# Nanobody variants against 5-hydroxyisourate hydrolase

This site on 5-hydroxyisourate hydrolase poses a problem of mixed chemistry. Its strands and loops place leucine and isoleucine beside histidines, charged side chains and exposed backbone, so a binder has to cover nonpolar surface without leaving buried polar groups unpaired.

Target sequence: MSTSSTASVSTHILDTSIGRPAPGVPVSLSARGGAGWTELGTSATDTDGRCKDLPALPEGTTHVRLGFDTEAYLSAHRDSGAFFPEVTVTFAVVPGEHYHVPLLLNPFGYSVYRGS

Starting nanobody: EVQLVESGGGVVQPGGSLRLSCAASGFRYPSLEEYWYRQAAGIERELIASIFVGDPIFYADSVKGRFTISRDNSENTMYLQMNSLRAEDTGLYYCVKYEFISGGKGDYIDEAHWGQGTLVTVSS

This is the structural model for those sequences.
């Protein structure tokens, strides 16, 4: 078994209501390889809206969960609070691949995709 | 090697039109995050339009209704149709595209590429 075969994850947030990246949004990462989920840690989007410093995934990870804590960001851009106070995305991974999974975000909608 | 080449700038009278192009080469996949910026002398660079995956489009208030962004993914070329030009539209116009590659062994790529700019001058 090779330890170099672990998967890795990055993301970014693009705010479609203003056409710019969304900086300062907390992002959490959890992993599953067996029975349950382990929260690995948190980071945040940088000034370019990117989050490239997420924790390394353990060996044996088969599924990943990204948690985007969008409440403060969306509330700051609108007086009416945040309809999506958080967004969570779960996806499958295989060893040896990098997964970039961006969030397109606006006040009343979002899309998620895997970058290729 | 990734390269972006803007073209279509020039001198035009107020009320006129220009169509800018941003041709890309060296991308493995069409870009999914693209922007037009402009910069007048002595002023900070201004975002004027963007287009993202699934084609959500943004325009700055200063150009909304006058400029139209579009792209041709088969040629990896982005366009900016500029109508009803005004003197304040004078400046150097840059395209920006992100090169993004993920998956597989080795390092992923998530890098912005900037063109050299194309000059638009609106004067009588």
């Amino acid at each position: 078994m090779s330890t170099s075969s672990t998967a890795s994850v990055s993301t970014h947030i693009l705010d479609t209501s203003i056409g710019r990246p969304a900086p300062g949004v907390p992002v959490s990462l959890s992993a599953r390889g067996g029975a349950g989920w382990t929260e690995l840690g948190t980071s945040a989007t940088d000034t370019d809206g990117r989050c490239k410093d997420l924790p390394a995934l353990p060996e044996g990870t088969t599924h990943v969960r990204l948690g985007f804590d969008t409440e403060a960001y969306l509330s700051a851009h609108r007086d009416s609070g945040a309809f999506f106070p958080e967004v969570t995305v779960t996806f499958a991974v295989v060893p040896g691949e990098h997964y970039h999974v961006p969030l397109l975000l606006n006040p009343f909608g979002y899309s998620v995709y895997r970058g290729s | 090697e990734v390269q972006l080449v803007e073209s279509g700038g020039g001198v035009v009278q107020p009320g006129g039109s220009l169509r800018l192009s941003c041709a890309a080469s060296g991308f493995r996949y069409p870009s999914l995050e693209e922007y037009w910026y402009r910069q007048a002398a002595g002023i900070e660079r201004e975002l004027i339009a963007s287009i993202f995956v699934g084609d959500p489009i943004f325009y700055a208030d200063s150009v909304k209704g006058r400029f139209t962004i579009s792209r041709d993914n088969s040629e990896n070329t982005m366009y900016l149709q500029m109508n009803s030009l005004r003197a304040e539209d004078t400046g150097l116009y840059y395209c920006v595209k992100y090169e993004f590659i993920s998956g597989g062994k080795g390092d992923y790529i998530d890098e912005a590429h900037w063109g050299q700019g194309t000059l638009v001058t609106v004067s009588s």

All structures and binding effects described here are computed, not measured. Numbering is sequential along each chain, with no antibody scheme. Mutations always belong to the nanobody, and each candidate is built on the parent, the best design so far.

## 1. p.Phe52Trp + p.Gly103Ser

Phe52 in CDR2 rests on target Leu14, Thr16, Gly19 and Leu104, while Gly103 in CDR3 shares a backbone hydrogen bond with target His98. The pair is predicted to impair binding. No reliable complex emerges; either larger residue might crowd its surroundings.

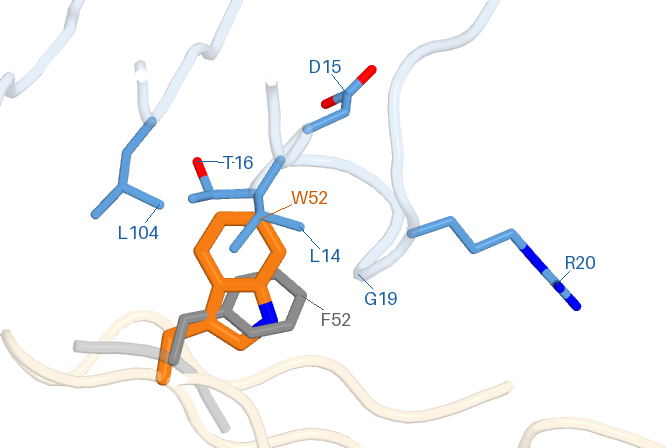
p.Phe52Trp overlaid on the parent's pose, with the old side chain gray, the new one orange and target residues, including Leu14, Thr16 and Leu104, blue. Throughout, dashed lines are the polar contacts of just the one model drawn; only those that persist from model to model count as bonds in the text.

## 2. p.Tyr29Phe + p.Tyr98Leu

Tyr29 in CDR1 touches target Ser116, and Tyr98 in CDR3 hydrogen-bonds to target Asp48 while lying against Arg50. This candidate scores far below the parent and cannot be placed with confidence. Leucine offers neither a hydroxyl nor an aromatic face, a plausible cost, though the CDR1 mutation may contribute.

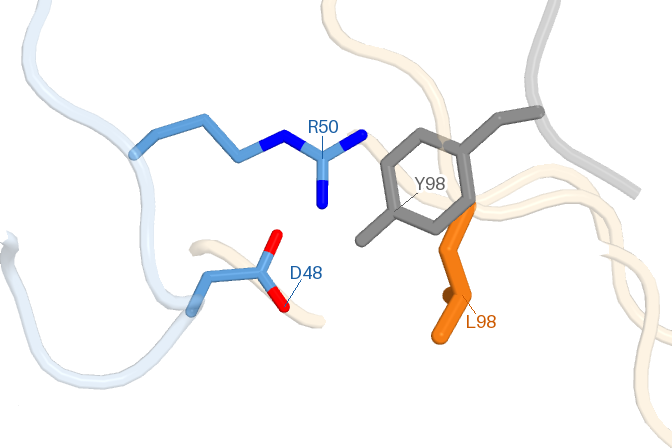
p.Tyr98Leu overlaid near target Asp48 and Arg50.

## 3. p.Phe58His

Phe58 in CDR2 covers target Ile18 and Gly19. The predicted effect is strongly negative. The new pose is uncertain, but a smaller, more polar ring probably suits this nonpolar patch poorly.

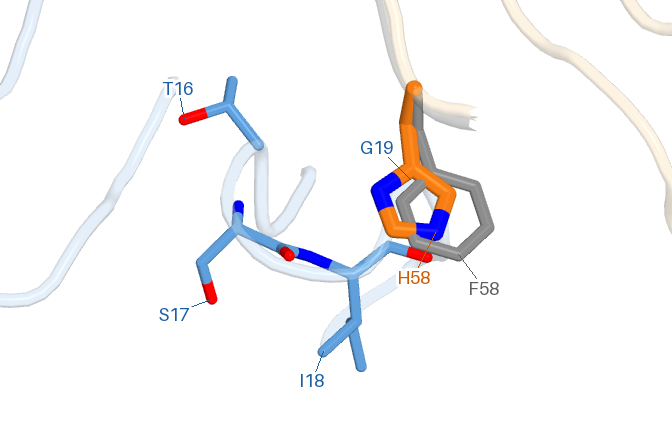
p.Phe58His overlaid beside target Ile18 and Gly19.

## 4. p.Val53Asn + p.Ser102Thr

Val53 in CDR2 meets target Leu104 and Tyr113. Ser102 in CDR3 touches target His98 and hydrogen-bonds to the backbone of target Gly115. The calculation strongly disfavors the pair and yields no dependable structure. An amide in a hydrophobic contact could be responsible, as could threonine's added methyl.

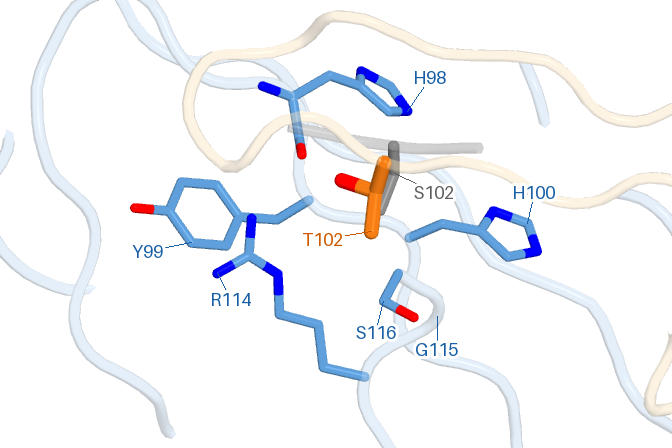
p.Ser102Thr overlaid near target His98 and Gly115.

## 5. p.Val53Leu

Val53, the contact to target Leu104 and Tyr113, now changes alone. Leucine is predicted to be very harmful, and its contacts are unresolved. Both residues are hydrophobic, so the likely issue is shape: leucine reaches farther and lacks valine's β-branch.

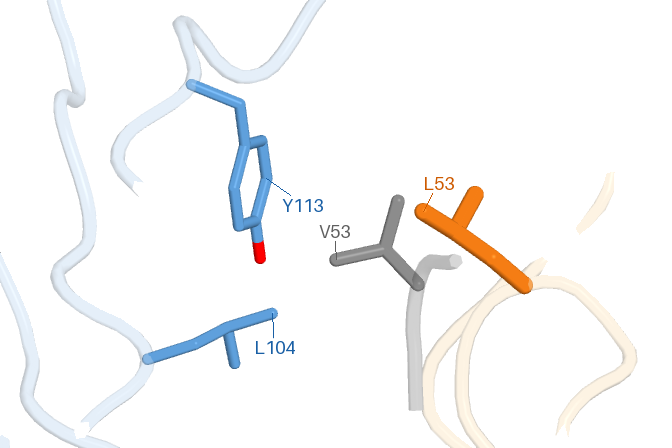
p.Val53Leu overlaid against target Leu104 and Tyr113.

## 6. p.Ser102Phe

Ser102 lies against target His98 and bonds to the target backbone at Gly115. The candidate scores below the parent. With no trustworthy pose, one can only infer that a bulky ring without a hydroxyl fits this spot less well.

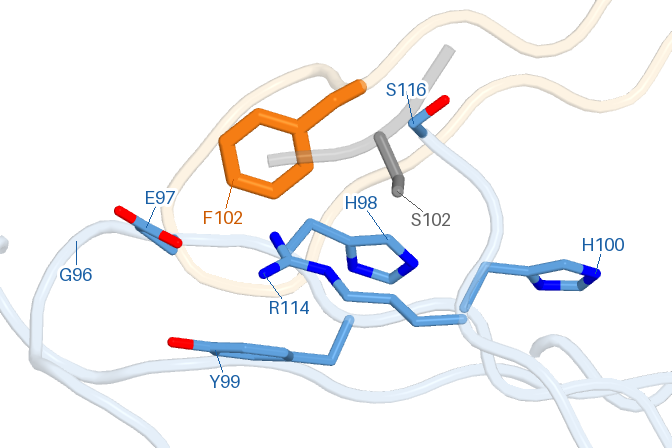
p.Ser102Phe overlaid near target His98, His100 and Ser116.

## 7. p.Pro56Ile + p.Gly106Pro

Pro56 in CDR2 touches target Thr16, while Gly106 in CDR3 has no consistent partner. Together the mutations are predicted to improve binding, and both carry forward.

Ile56 still meets target Thr16, and Pro106 makes no steady contact. Nanobody Phe100 gains target Ser116, while nanobody Gly103 loses its backbone bond to target His98. Isoleucine may pack better, or proline may restrict CDR3 to a useful shape; their effects are not separated here.

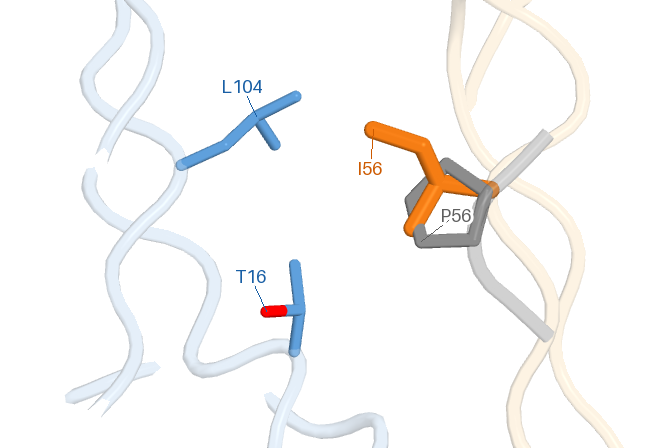
p.Pro56Ile beside target Thr16 and Leu104.

## 8. p.Tyr98Trp

Tyr98 hydrogen-bonds to target Asp48 and leans on target Arg50. Tryptophan is favored by the calculation, making this the new parent. Trp98 packs against both residues without the hydrogen bond, and framework Leu47 loses a contact with target Gly19. The broader ring, well suited to lying along an arginine, probably outweighs these losses.

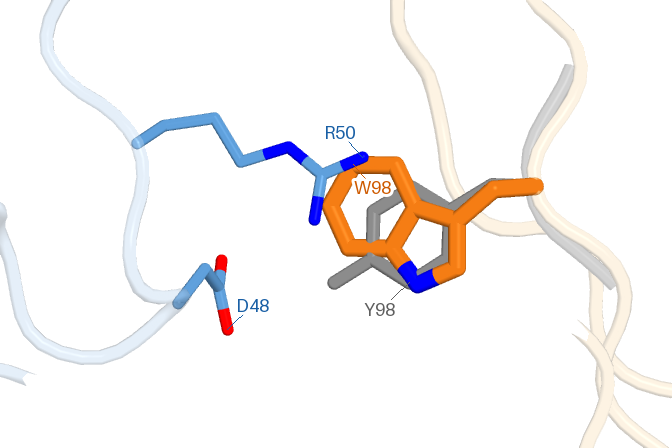
p.Tyr98Trp with target Asp48 and Arg50.

## 9. p.Ser102Asn + p.Asp110Tyr

In this parent, Ser102 hydrogen-bonds to the target backbone at His98 and Ser116. Asp110 in CDR3 lies against target Arg50 and Lys52, with a salt bridge to the first and a backbone hydrogen bond to the second. The pair is predicted to impair binding severely, leaving the pose undefined. Removing a negative charge beside two basic residues is a likely cause, though Asn102 may share the blame.

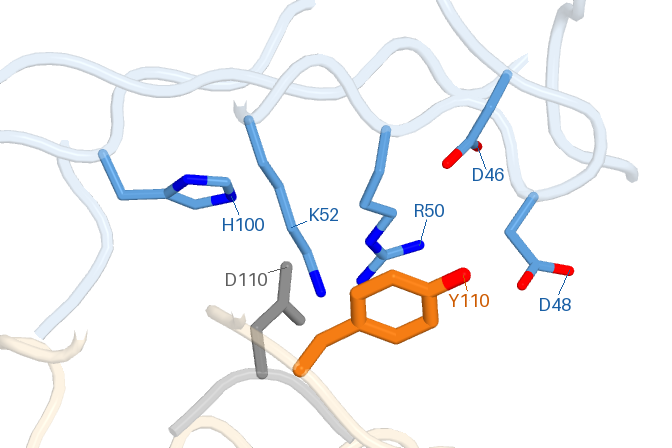
p.Asp110Tyr overlaid near target Arg50 and Lys52.

## 10. p.Trp98His + p.Asp110Glu

Trp98 covers target Asp48 and Arg50, and Asp110 engages target Arg50 and Lys52. The result scores far below the parent, with no reliable placement. Glutamate keeps the charge, so its extra length, the smaller ring at position 98, or both may be at fault.

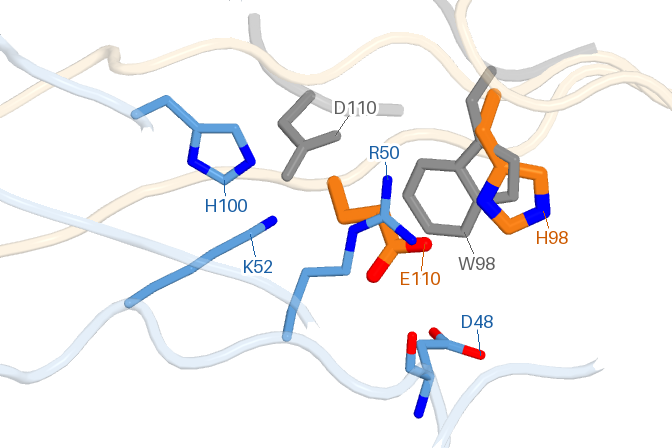
p.Trp98His + p.Asp110Glu overlaid around target Asp48, Arg50 and Lys52.

## 11. p.Lys105Ala

Lys105 in CDR3 has no lasting contact with the target. Alanine is predicted to be helpful and joins the parent.

Ala105 nestles against target Ala7, Gly96 and Glu97, forming a backbone hydrogen bond with that glycine. Nanobody Phe100 and Tyr108 gain target His98 and Ser10, respectively, while nanobody Ser102 loses its bond to target His98. The short side chain apparently lets the loop approach more closely.

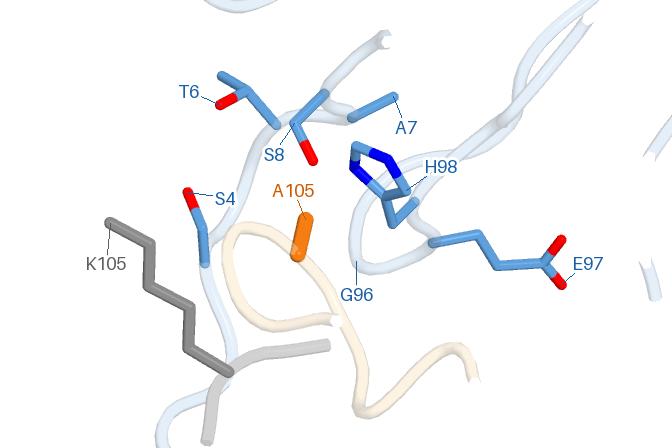
p.Lys105Ala near target Ala7, Gly96 and Glu97, with the old binder laid onto the new pose.

## 12. p.Glu33Asp

Glu33 in CDR1 touches target Leu14 and forms a salt bridge with target Arg50. The predicted effect is negative, although Asp33 keeps both interactions.

Nanobody Val53 loses target Leu104, and nanobody Phe100 loses target Gly115. Meanwhile, nanobody Leu32 gains target His12 and Gly115, and nanobody Tyr108 bonds to the backbone of target Lys52. The shorter acid may shift the interface to keep its salt bridge, but these mixed changes do not clearly explain the result.

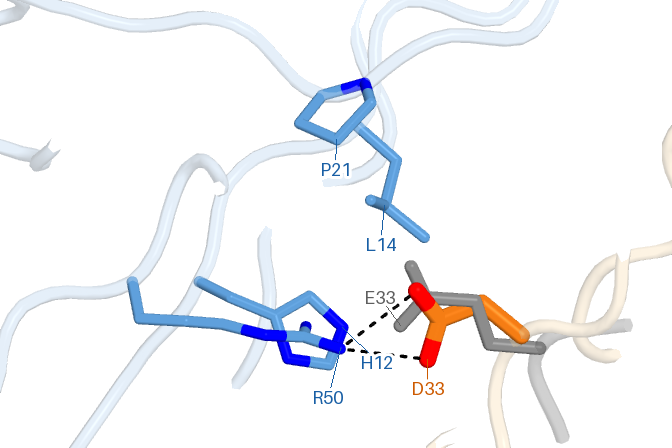
p.Glu33Asp beside target Leu14 and Arg50.

## 13. p.Phe52Leu + p.Trp98Tyr

Phe52 covers target Leu14, Thr16 and Gly19, while Trp98 meets target Asp48 and Arg50. This combination is strongly disfavored by the calculation, and its geometry is uncertain. Candidate 8 already ranks tyrosine below tryptophan, and losing the flat ring at position 52 may add to that cost.

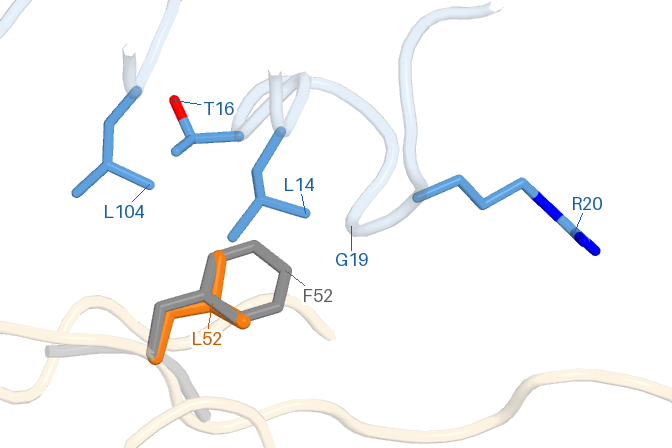
p.Phe52Leu overlaid near target Leu14, Thr16 and Gly19.

## 14. p.Pro106Ser

Pro106 only grazes target Ser2, Ser8 and His98. Replacing it is predicted to be harmful. Ser106 finds no steady partner, and neighboring Ala105 loses its contacts with target Ala7 and Gly96, including the hydrogen bond. Proline therefore seems to act indirectly, by holding the loop in shape.

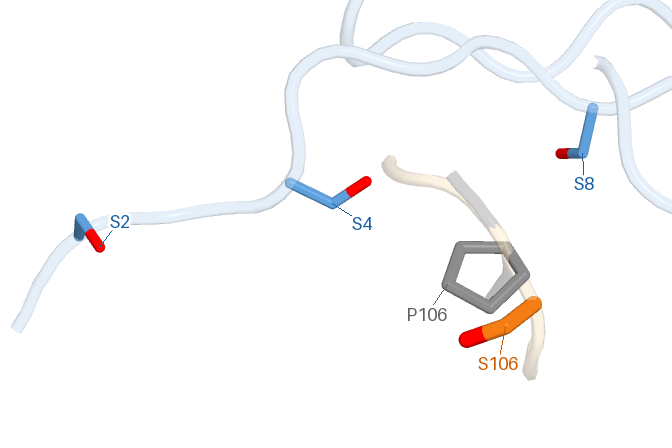
p.Pro106Ser near target Ser2, Ser4 and Ser8.

## 15. p.Phe100Tyr

Phe100 in CDR3 sits among target His98, His100, Gly115 and Ser116. Tyrosine is predicted to be harmless but brings no clear gain, so the parent stays. The same contacts persist, suggesting that the ring does the work.

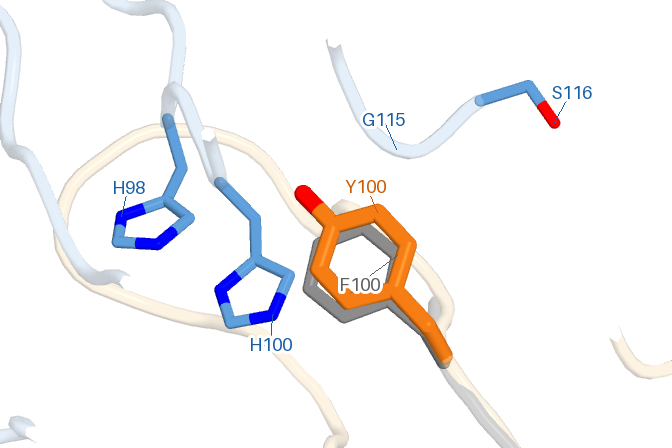
p.Phe100Tyr among target His98, His100, Gly115 and Ser116.

## 16. p.Phe58Tyr

Phe58 now spans target Ser17, Ile18 and Gly19. The candidate scores about level with the parent and is not carried forward. Tyr58 keeps the same partners, probably because, unlike histidine, it preserves the six-membered ring.

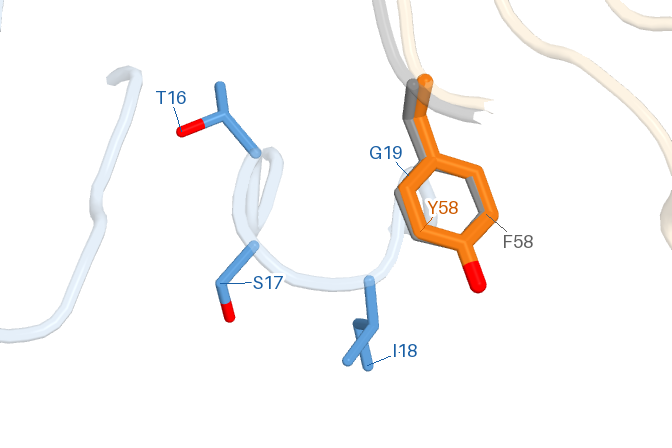
p.Phe58Tyr along target Ser17, Ile18 and Gly19.

## 17. p.Ser50Asn

Ser50 in CDR2 touches target Gly19 and hydrogen-bonds to its backbone. Asparagine is predicted to impair binding greatly. No convincing pose results; the longer amide may not fit where serine sits close to the target's main chain.

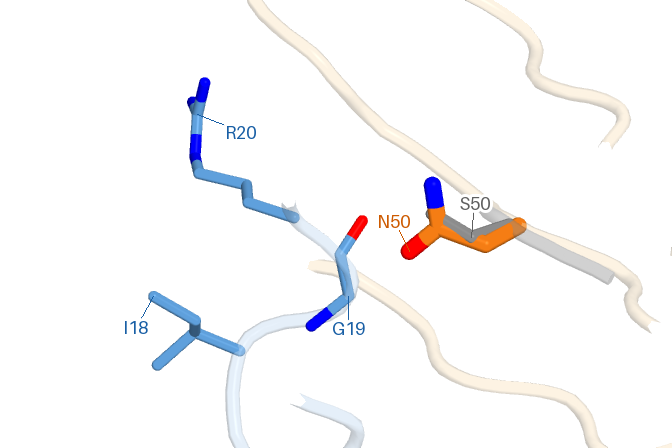
p.Ser50Asn overlaid near target Ile18, Gly19 and Arg20.

## The resulting design

Candidate 11 is the best overall, carrying p.Pro56Ile + p.Tyr98Trp + p.Lys105Ala + p.Gly106Pro. It scores far above the start, and its interface is predicted with confidence.

Final nanobody: EVQLVESGGGVVQPGGSLRLSCAASGFRYPSLEEYWYRQAAGIERELIASIFVGDIIFYADSVKGRFTISRDNSENTMYLQMNSLRAEDTGLYYCVKWEFISGGAPDYIDEAHWGQGTLVTVSS

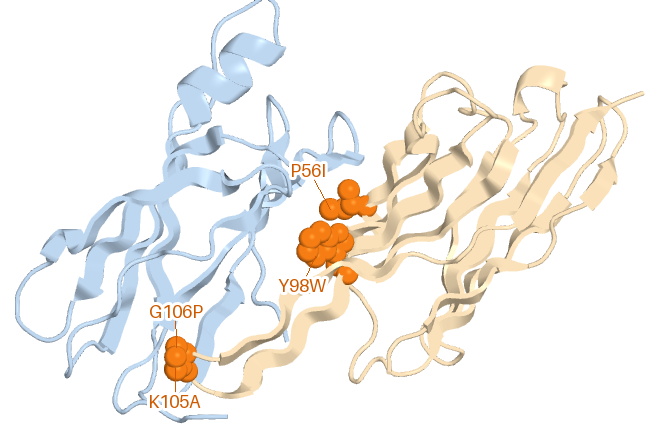
The final complex, with the target pale blue, the nanobody pale orange and side chains that differ from the start as orange spheres.

## What this target wants

Around target Arg50, the predictions favor a broad aromatic ring and two acids: nanobody Trp98, Glu33 and Asp110. Glutamate is preferred to aspartate at position 33, while the evidence for Asp110 comes only from paired mutations.

Along target Leu14 to Gly19, they favor a small hydrogen-bonding Ser50 and flat rings at nanobody positions 52 and 58. Phenylalanine or tyrosine serves at 58, as it does at nanobody position 100 against the target's histidines and C-terminus. Compact Val53 suits target Leu104 and Tyr113. The separate contributions of nanobody Phe52 and Ile56 remain untested.

In CDR3, small Ala105 and rigid Pro106 are favored, apparently because they bring the backbone to target Gly96. The predictions argue against lysine at 105, serine at 106, histidine at 58 and extra bulk at 50, 53 or 102.